Side-chain changes in a minibinder against a CBM2 domain-containing protein

The target was a CBM2 domain-containing protein from Micromonosporaceae.

Target sequence: MSGTASAAPDAATSDPGGVTCEYIVFGAWSGGFSADLKIVNNGPTINGWTVRWTAPVPTSNVVGWSARMTQQGSQIVAVNMVWNGVVRTGETRAFGWSATAPSADVPTDITINGTPC

Starting minibinder, 83 residues: MKFIKEVEGNTLELELVSKDHVIFSVRKGDKVYIAEAVVLLSEARMVFSGMFIWALRYVGATVSQKKIKETVKEMVEFFKENQ

This is the structural model for those sequences.
Amino acid sequence: MSGTASAAPDAATSDPGGVTCEYIVFGAWSGGFSADLKIVNNGPTINGWTVRWTAPVPTSNVVGWSARMTQQGSQIVAVNMVWNGVVRTGETRAFGWSATAPSADVPTDITINGTPC
Amino acid sequence: MKFIKEVEGNTLELELVSKDHVIFSVRKGDKVYIAEAVVLLSEARMVFSGMFIWALRYVGATVSQKKIKETVKEMVEFFKENQ
């Protein structure tokens, strides 16, 4: 008797990049803004994360919390802290920052570990 | 080392885990906002302001701008004194 498995696709395993990033601006003023980014992982466990995006307007003085944030020209980089880098399936992590900028425009090219989210 | 303050009915805590590493929280009733930061003293005012303002929005609290500014100044002084 053949024990061959069913032909049904495994939809849960077909979405290995099931990570979304929710960019939330929660304050904007003349010359600056504050925002959060929420990582929602519906894919395999993330072991360490680097989030990157291009600042859509001239941006400076980026200072973050719950992530180590750096800036290289228009590129913003956020790296996990030692304690929040593991994001299991179904888990959420968030970090926030303040920056100097003329407006609080939402970037369109956010990636986590090189994958668009 | 912890800085604890009641701010207009909200419980604020700033814990110094190590020299540059803080855990921050604001509690209003059953709602709690928690954030962590590794921050230099030169960045502390901006970071603590951002965390506090977001925490207040998250827990649904309203605190006057004057009290926010005073509390942030106290947190920066606490952070500085415990370096």
């Amino acid at each position: 008797m053949s024990g061959t498995a069913s032909a049904a696709p495994d939809a849960a395993t077909s979405d290995p990049g099931g990570v979304t990033c929710e960019y939330i601006v929660f304050g904007a003023w003349s010359g600056g803004f504050s925002a959060d980014l929420k990582i929602v992982n519906n894919g395999p466990t993330i072991n360490g994360w680097t989030v990157r995006w291009t600042a859509p307007v001239p941006t400076s003085n980026v200072v973050g919390w719950s992530a180590r944030m750096t800036q290289q020209g228009s590129q913003i980089v956020a790296v996990n802290m030692v304690w929040n880098g593991v994001v299991r399936t179904g888990e959420t992590r968030a970090f926030g920052w303040s920056a100097t900028a003329p407006s609080a425009d939402v970037p369109t090219d956010i990636t986590i570990n090189g994958t668009p989210c | 080392m912890k800085f604890i303050k009641e701010v207009e009915g909200n419980t604020l805590e700033l814990e110094l885990v190590s020299k540059d590493h803080v855990i921050f929280s604001v509690r209003k009733g059953d709602k709690v906002y928690i954030a962590e930061a590794v921050v230099l003293l030169s960045e502390a005012r901006m970071v603590f302001s951002g965390m506090f303002i977001w925490a207040l929005r998250y827990v649904g609290a309203t605190v006057s701008q004057k009290k926010i500014k005073e509390t942030v100044k106290e947190m920066v002084e606490f952070f500085k004194e415990n370096q």

All structures, and every gain or loss in binding, were computed rather than measured.

The first mutant carried E36Q. Relative to the starting design, which served as the initial reference, its predicted interaction with the target was weaker. Binder E36, on the fourth strand, had paired its backbone with that of target S66, made a further backbone hydrogen bond to that serine, and both touched and hydrogen-bonded to target W83. Glutamine has nearly the same shape but no charge, and the mutant could not be placed reliably on the target. The carboxylate may therefore have mattered, and E36 was kept.

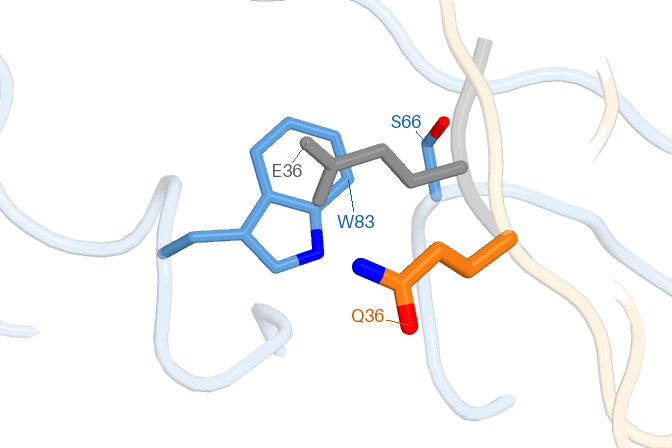
E36Q near target S66 and W83, with the old side chain in gray, the new one in orange and target residues in blue. These views use one predicted model apiece and draw its polar contacts as dashes; the text counts only contacts that most of the models share.

The next mutant combined I34A, M46R and Y58N, and it was predicted to hold the target more tightly. In the binder's first helix, M46 had rested against target V63. Arginine, with its several hydrogen-bond donors, instead lay against target N61 and bonded to the backbones of N61 and S98. Binder positions 34 and 58 made no lasting contact before or after. The binder also shifted: its F24 met target W65 and its R57 formed a salt bridge with target D36, while contacts from H21 to target W83 and V38 to target M81 were lost, as was the extra bond from E36 to target S66. The arginine was a plausible contributor, although the three effects could not be separated. This mutant became the reference.

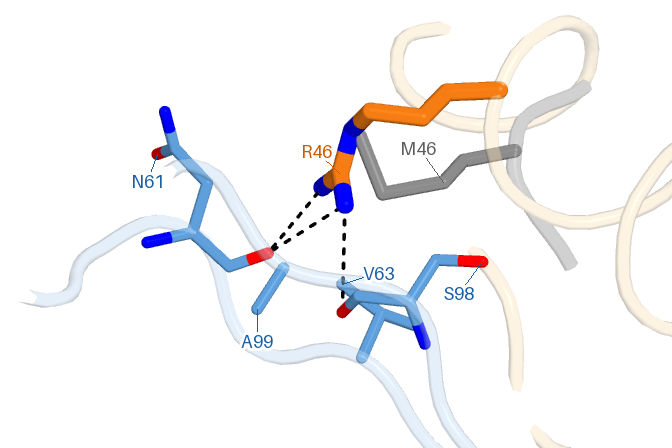
M46R beside target N61, V63, S98 and A99.

Together, A37E, R46L and I53M greatly weakened predicted binding, leaving no dependable model of the complex. Binder A37 had sat against target W65, and I53 against target F26. Glutamate brought bulk and charge to the first of these aromatic contacts, methionine brought a more flexible chain to the second, and leucine could not reproduce the side-chain hydrogen bonds of R46. Any of these might have been responsible, and none was retained.

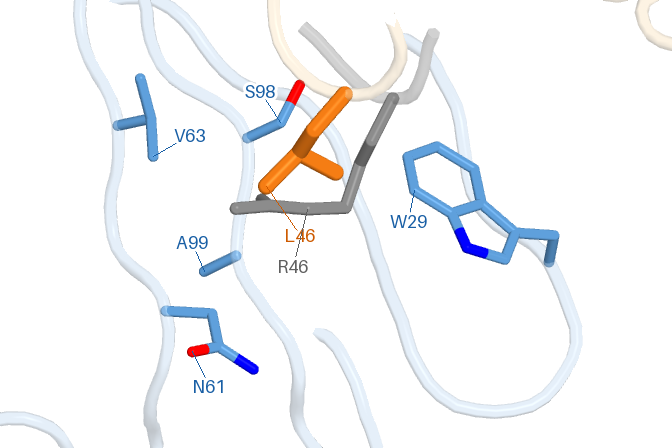
R46L with target W29, N61, V63, S98 and A99.

Applied to the reference, V39L strongly favored binding in the model. Binder V39, in the loop after the fourth strand, had only grazed target V63, and leucine made no consistent contact at all. The differences lay elsewhere. Binder E36 regained its extra bond to target S66, and R46 added a contact with target V63 and another hydrogen bond to S98, while binder F24 and V47 lost touch with target W65. The longer side chain may have acted indirectly, by adjusting how strand and helix sat together. V39L was carried into the new reference.

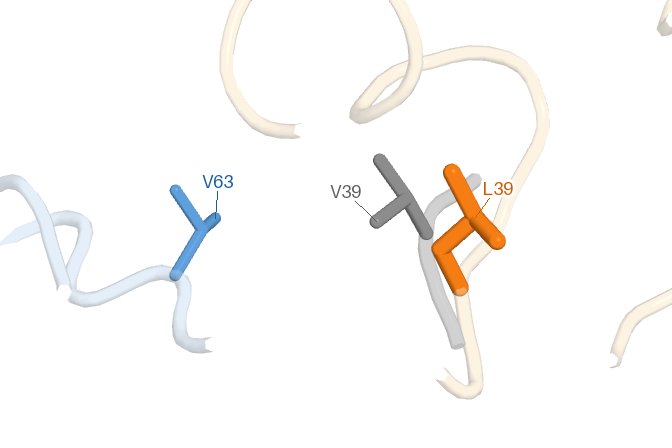
V39L near target V63.

According to the model, N10F, V38L and W54F together likely diminished binding by a wide margin. Binder W54, in the first helix, had touched target F26, D36, W65, A94 and F95 and donated a hydrogen bond to D36. Phenylalanine, smaller and without a ring NH, kept only the contact with D36. Binder L38 added target M81 to the contact that valine had made with target R68, position 10 stayed out of the interface, and binder R46 no longer lay against target N61. Loss of the indole was the most evident suspect, though it was not tested alone here. The reference was unchanged.

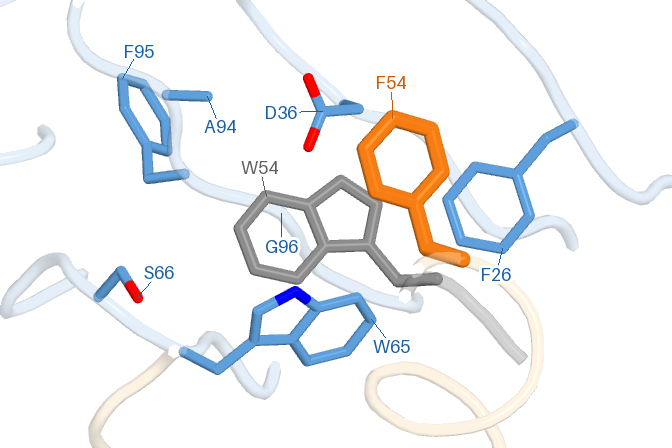
W54F among target F26, D36, W65, A94 and F95.

When R46K, G50R and M51L were modeled, the complex was severely destabilized, and no credible binding position emerged. Lysine kept the charge of binder R46 but lacked the broad guanidinium group suited to bonding with target N61 and S98 at once. Binder G50 had lain just within reach of target F26 and W65, where arginine may have found too little room. Leucine replaced the pliable M51, which had rested on target W65, with a branched chain. All three were discarded, their separate effects unresolved.

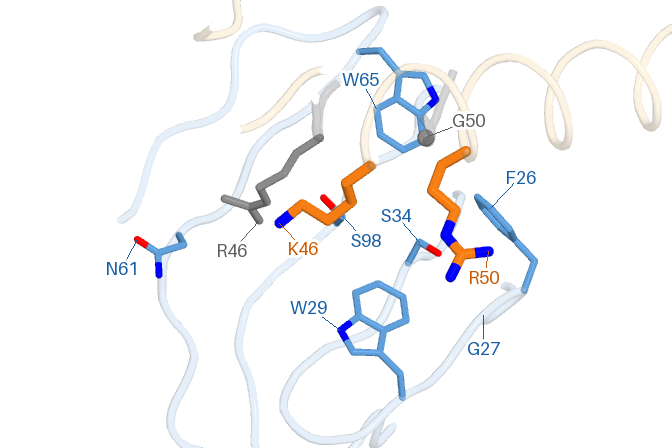
R46K and G50R near target F26, N61, W65 and S98.

R46L was then made alone, and the predicted interaction became much weaker than that of the reference. Leucine touched target S98, but the hydrogen bonds to N61 and S98 and the contacts with N61 and V63 were gone. This part of the target offers backbone groups that a hydrocarbon side chain cannot satisfy, so the loss suggested a need for a long hydrogen-bond donor. Arginine stayed.

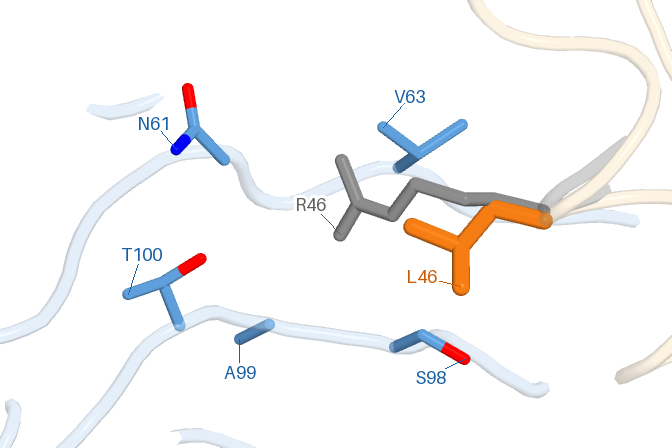
R46L beside target N61, V63, S98, A99 and T100.

With F24M, the binder was expected to grip the target far less tightly. Neither phenylalanine nor methionine at this position on the binder's third strand had a persistent contact with the target, so the contacts did not explain the result. The ring may have supported the binder's own fold, and it was kept.

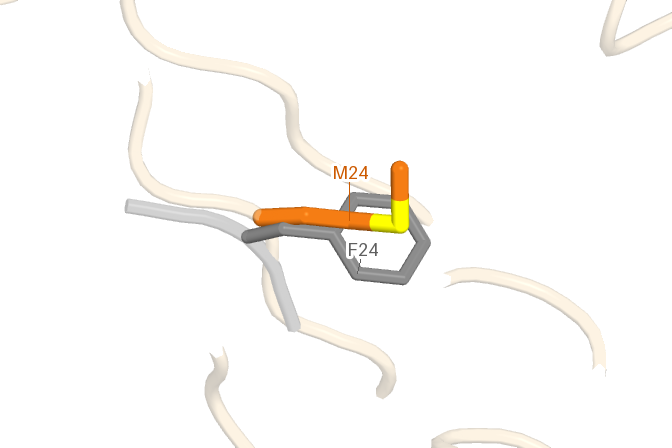
F24M, with no target residue close enough to be drawn.

The combination of A34P, E36Q and M51E sharply weakened computed binding and gave no trustworthy arrangement of the two proteins. Binder A34 had just reached target S66, and proline, which lacks a backbone NH, may have distorted the strand there. Glutamine removed the charge of binder E36 beside target S66, M81 and W83, while glutamate put a charge where binder M51 had met the ring of target W65. With several possible causes, the loss could not be assigned to one, and the mutant was dropped.

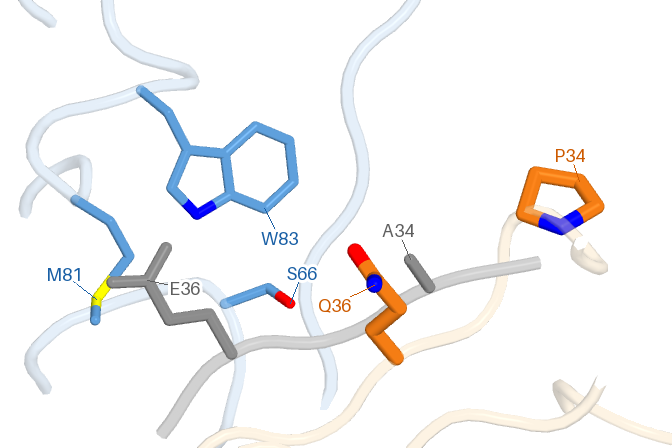
E36Q and A34P, overlaid on the reference pose, with target S66, M81 and W83.

Introduced into the reference, A34D, A35E and A37K heavily disfavored predicted binding. These three alanines of the binder's fourth strand had lain close to the target, A34 skimming S66, A35 skimming W65 and S66, and A37 resting on W65. No reliable complex was obtained with the charged replacements. Such a close approach probably left little space for larger groups or the water that charges require, and the alanines remained.

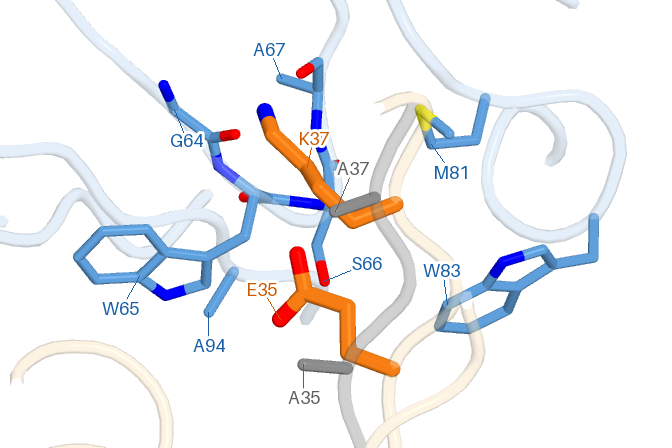
A35E and A37K, overlaid on the reference pose, near target G64, W65, S66 and A67.

The calculations indicated that W54Y likely reduced binding greatly. Tyrosine still touched target F26 and D36 and still hydrogen-bonded to D36, but it lost the tryptophan's contacts with target W65, A94 and F95. An aromatic ring with a donor was thus apparently insufficient. As the earlier phenylalanine mutant had also suggested, the site seemed to need the full breadth of the indole, and W54 was retained.

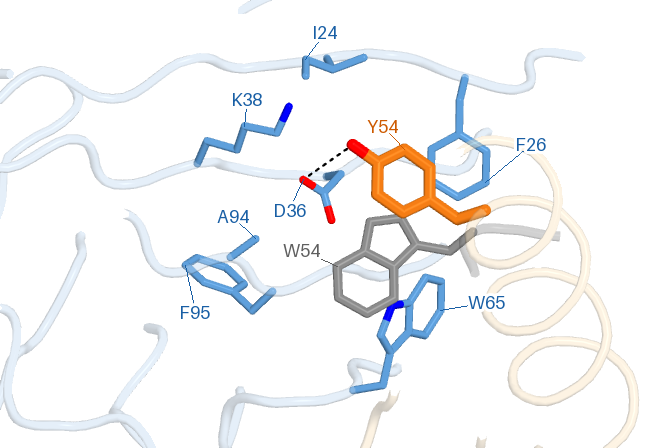
W54Y among target I24, F26, D36, W65, A94 and F95.

When E36Q was modeled alone in the current reference, the complex was greatly destabilized. Glutamine preserved the backbone pairing with target S66, the contacts with M81 and W83, and the hydrogen bond to W83, but lost the additional bond to S66. Binder R46 also lost a bond to target S98, while V47 regained target W65. These changes looked modest for so large an effect. One possible reason was that a carboxylate accepts hydrogen bonds more strongly than an amide. Glutamate again stayed.

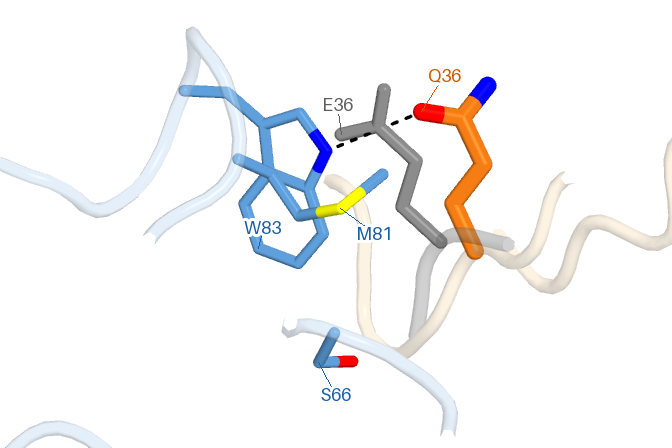
E36Q beside target S66, M81 and W83.

Relative to the reference, V38T, L40K and A55L made the predicted interaction stronger. Binder V38 had touched target R68, whereas the similarly shaped but polar threonine only brushed target V63. Binder positions 40, in the loop, and 55, in the helix, had no regular contact in either form. Elsewhere, binder A35 and V47 settled against target W65, and R46 left target V63. The benefit may have come from better seating around W65, but no single mutation could be credited. All three entered the new reference.

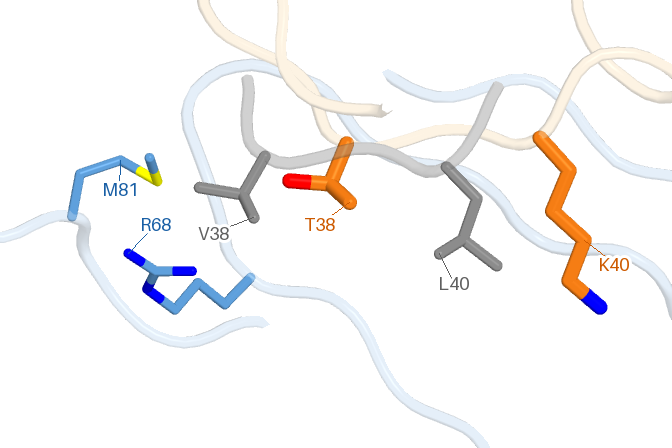
V38T and L40K near target R68 and M81.

A mutant bearing A35K, E43D and R46Q was predicted to bind far less tightly, and its position on the target was uncertain. Lysine replaced the small binder A35 against target W65, and aspartate shortened binder E43, which had reached target V63. Glutamine can donate hydrogen bonds, but it is shorter than arginine and may not have spanned target N61 and S98. Crowding and lost reach were both plausible causes, and the reference stood.

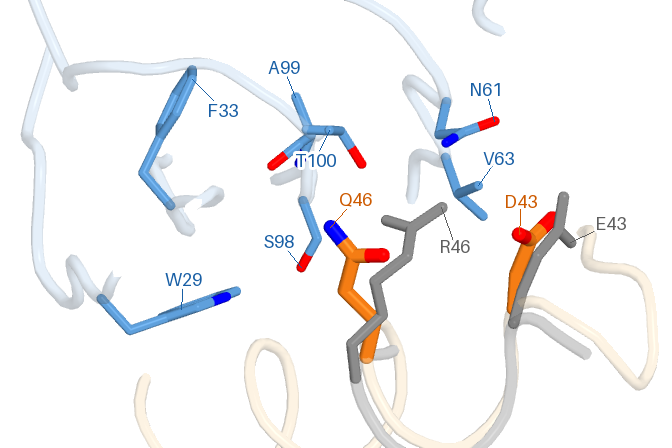
R46Q and E43D near target N61, V63, S98 and A99.

R57I had essentially no effect on predicted binding. Binder R57 had lain against target F26 and formed a salt bridge with target D36, and isoleucine kept only the contact with F26. The bridge therefore seemed dispensable, perhaps because its attraction barely repaid the cost of drawing two charges out of water. Since nothing was gained, the reference kept arginine.

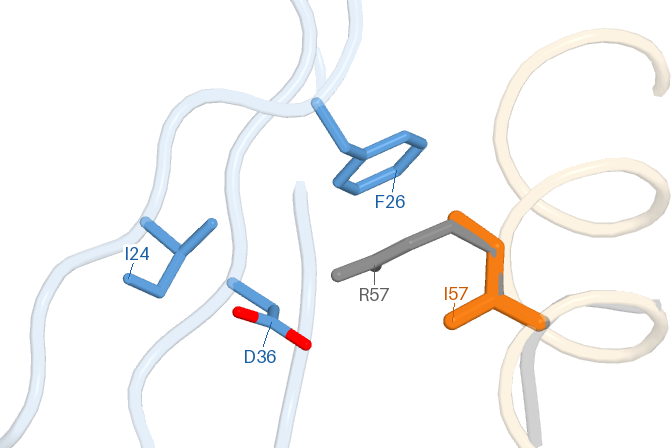
R57I with target I24, F26 and D36.

Applied together, Y33D, E36Q and V47L strongly disfavored binding in the calculations, which yielded no convincing complex. Binder Y33 had made only marginal contact with target A94, but aspartate is poorly suited to a strand. Leucine enlarged binder V47, which had fitted against target V63 and W65. E36Q had already lowered predicted binding by itself, so little could be concluded about the other two. None was adopted.

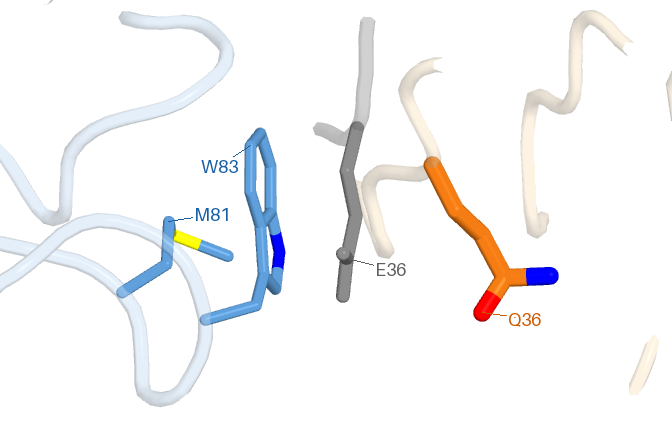
E36Q, overlaid on the reference pose, near target M81 and W83.

Judging from the model, Y33V, A35T and E36A likely diminished binding substantially. Binder V33 had no stable contact, and T35 gave up the alanine's contact with target W65, only grazing S66 and W83. Binder A36 touched target W65, but the glutamate's backbone pairing with S66, contact with M81 and hydrogen bond to W83 all disappeared. Binder A37 also left target W65, and R46 lost its bonds to target S98. The strand had apparently been reseated, with effects reaching the helix, and these mutations were not kept.

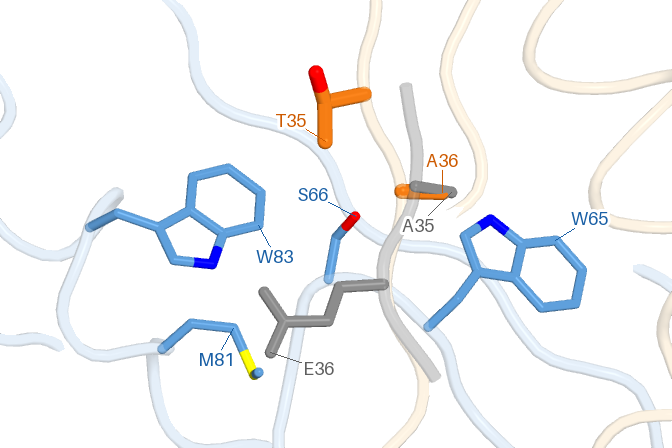
E36A and A35T with target W65, S66, M81 and W83.

The best design overall was the reference that carried I34A, V38T, V39L, L40K, M46R, A55L and Y58N. It was predicted to bind far better than the starting design, and its interface was modeled with confidence.

Final sequence: MKFIKEVEGNTLELELVSKDHVIFSVRKGDKVYAAEATLKLSEARRVFSGMFIWLLRNVGATVSQKKIKETVKEMVEFFKENQ

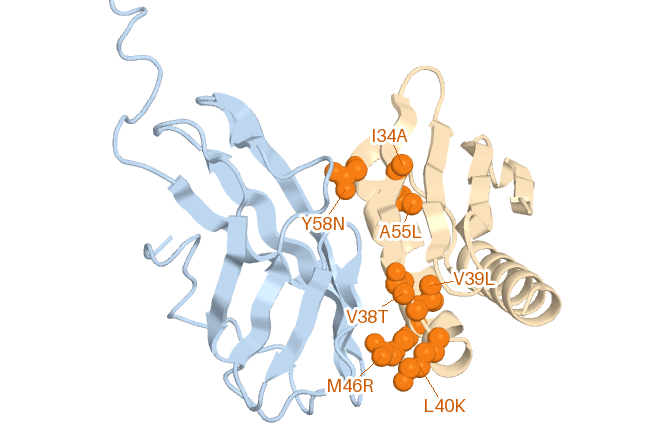
The final complex, with the target in pale blue, the binder in pale orange and side chains that differ from the start as orange spheres.

Against this target, the predictions favored three binder residues most clearly. W54 supplied a broad ring against target F26, W65, A94 and F95, along with a donor for target D36. R46 supplied a long, multiple donor for target N61 and S98. E36 paired its backbone with target S66 and offered a carboxylate beside target W83. Smaller aromatics at 54, leucine at 46 and glutamine at 36 were all disfavored.

Around these, the favored design covered target W65 with binder A35, A37, V47 and M51, met target V63 with E43 and V47, and met target F26 with I53 and R57, whose charge appeared optional. Larger or charged residues facing W65 looked best avoided, although that evidence came only from combined mutations. The predictions also favored phenylalanine over methionine at binder position 24 and leucine over valine at 39, so residues with no lasting target contact could not be assumed free to vary.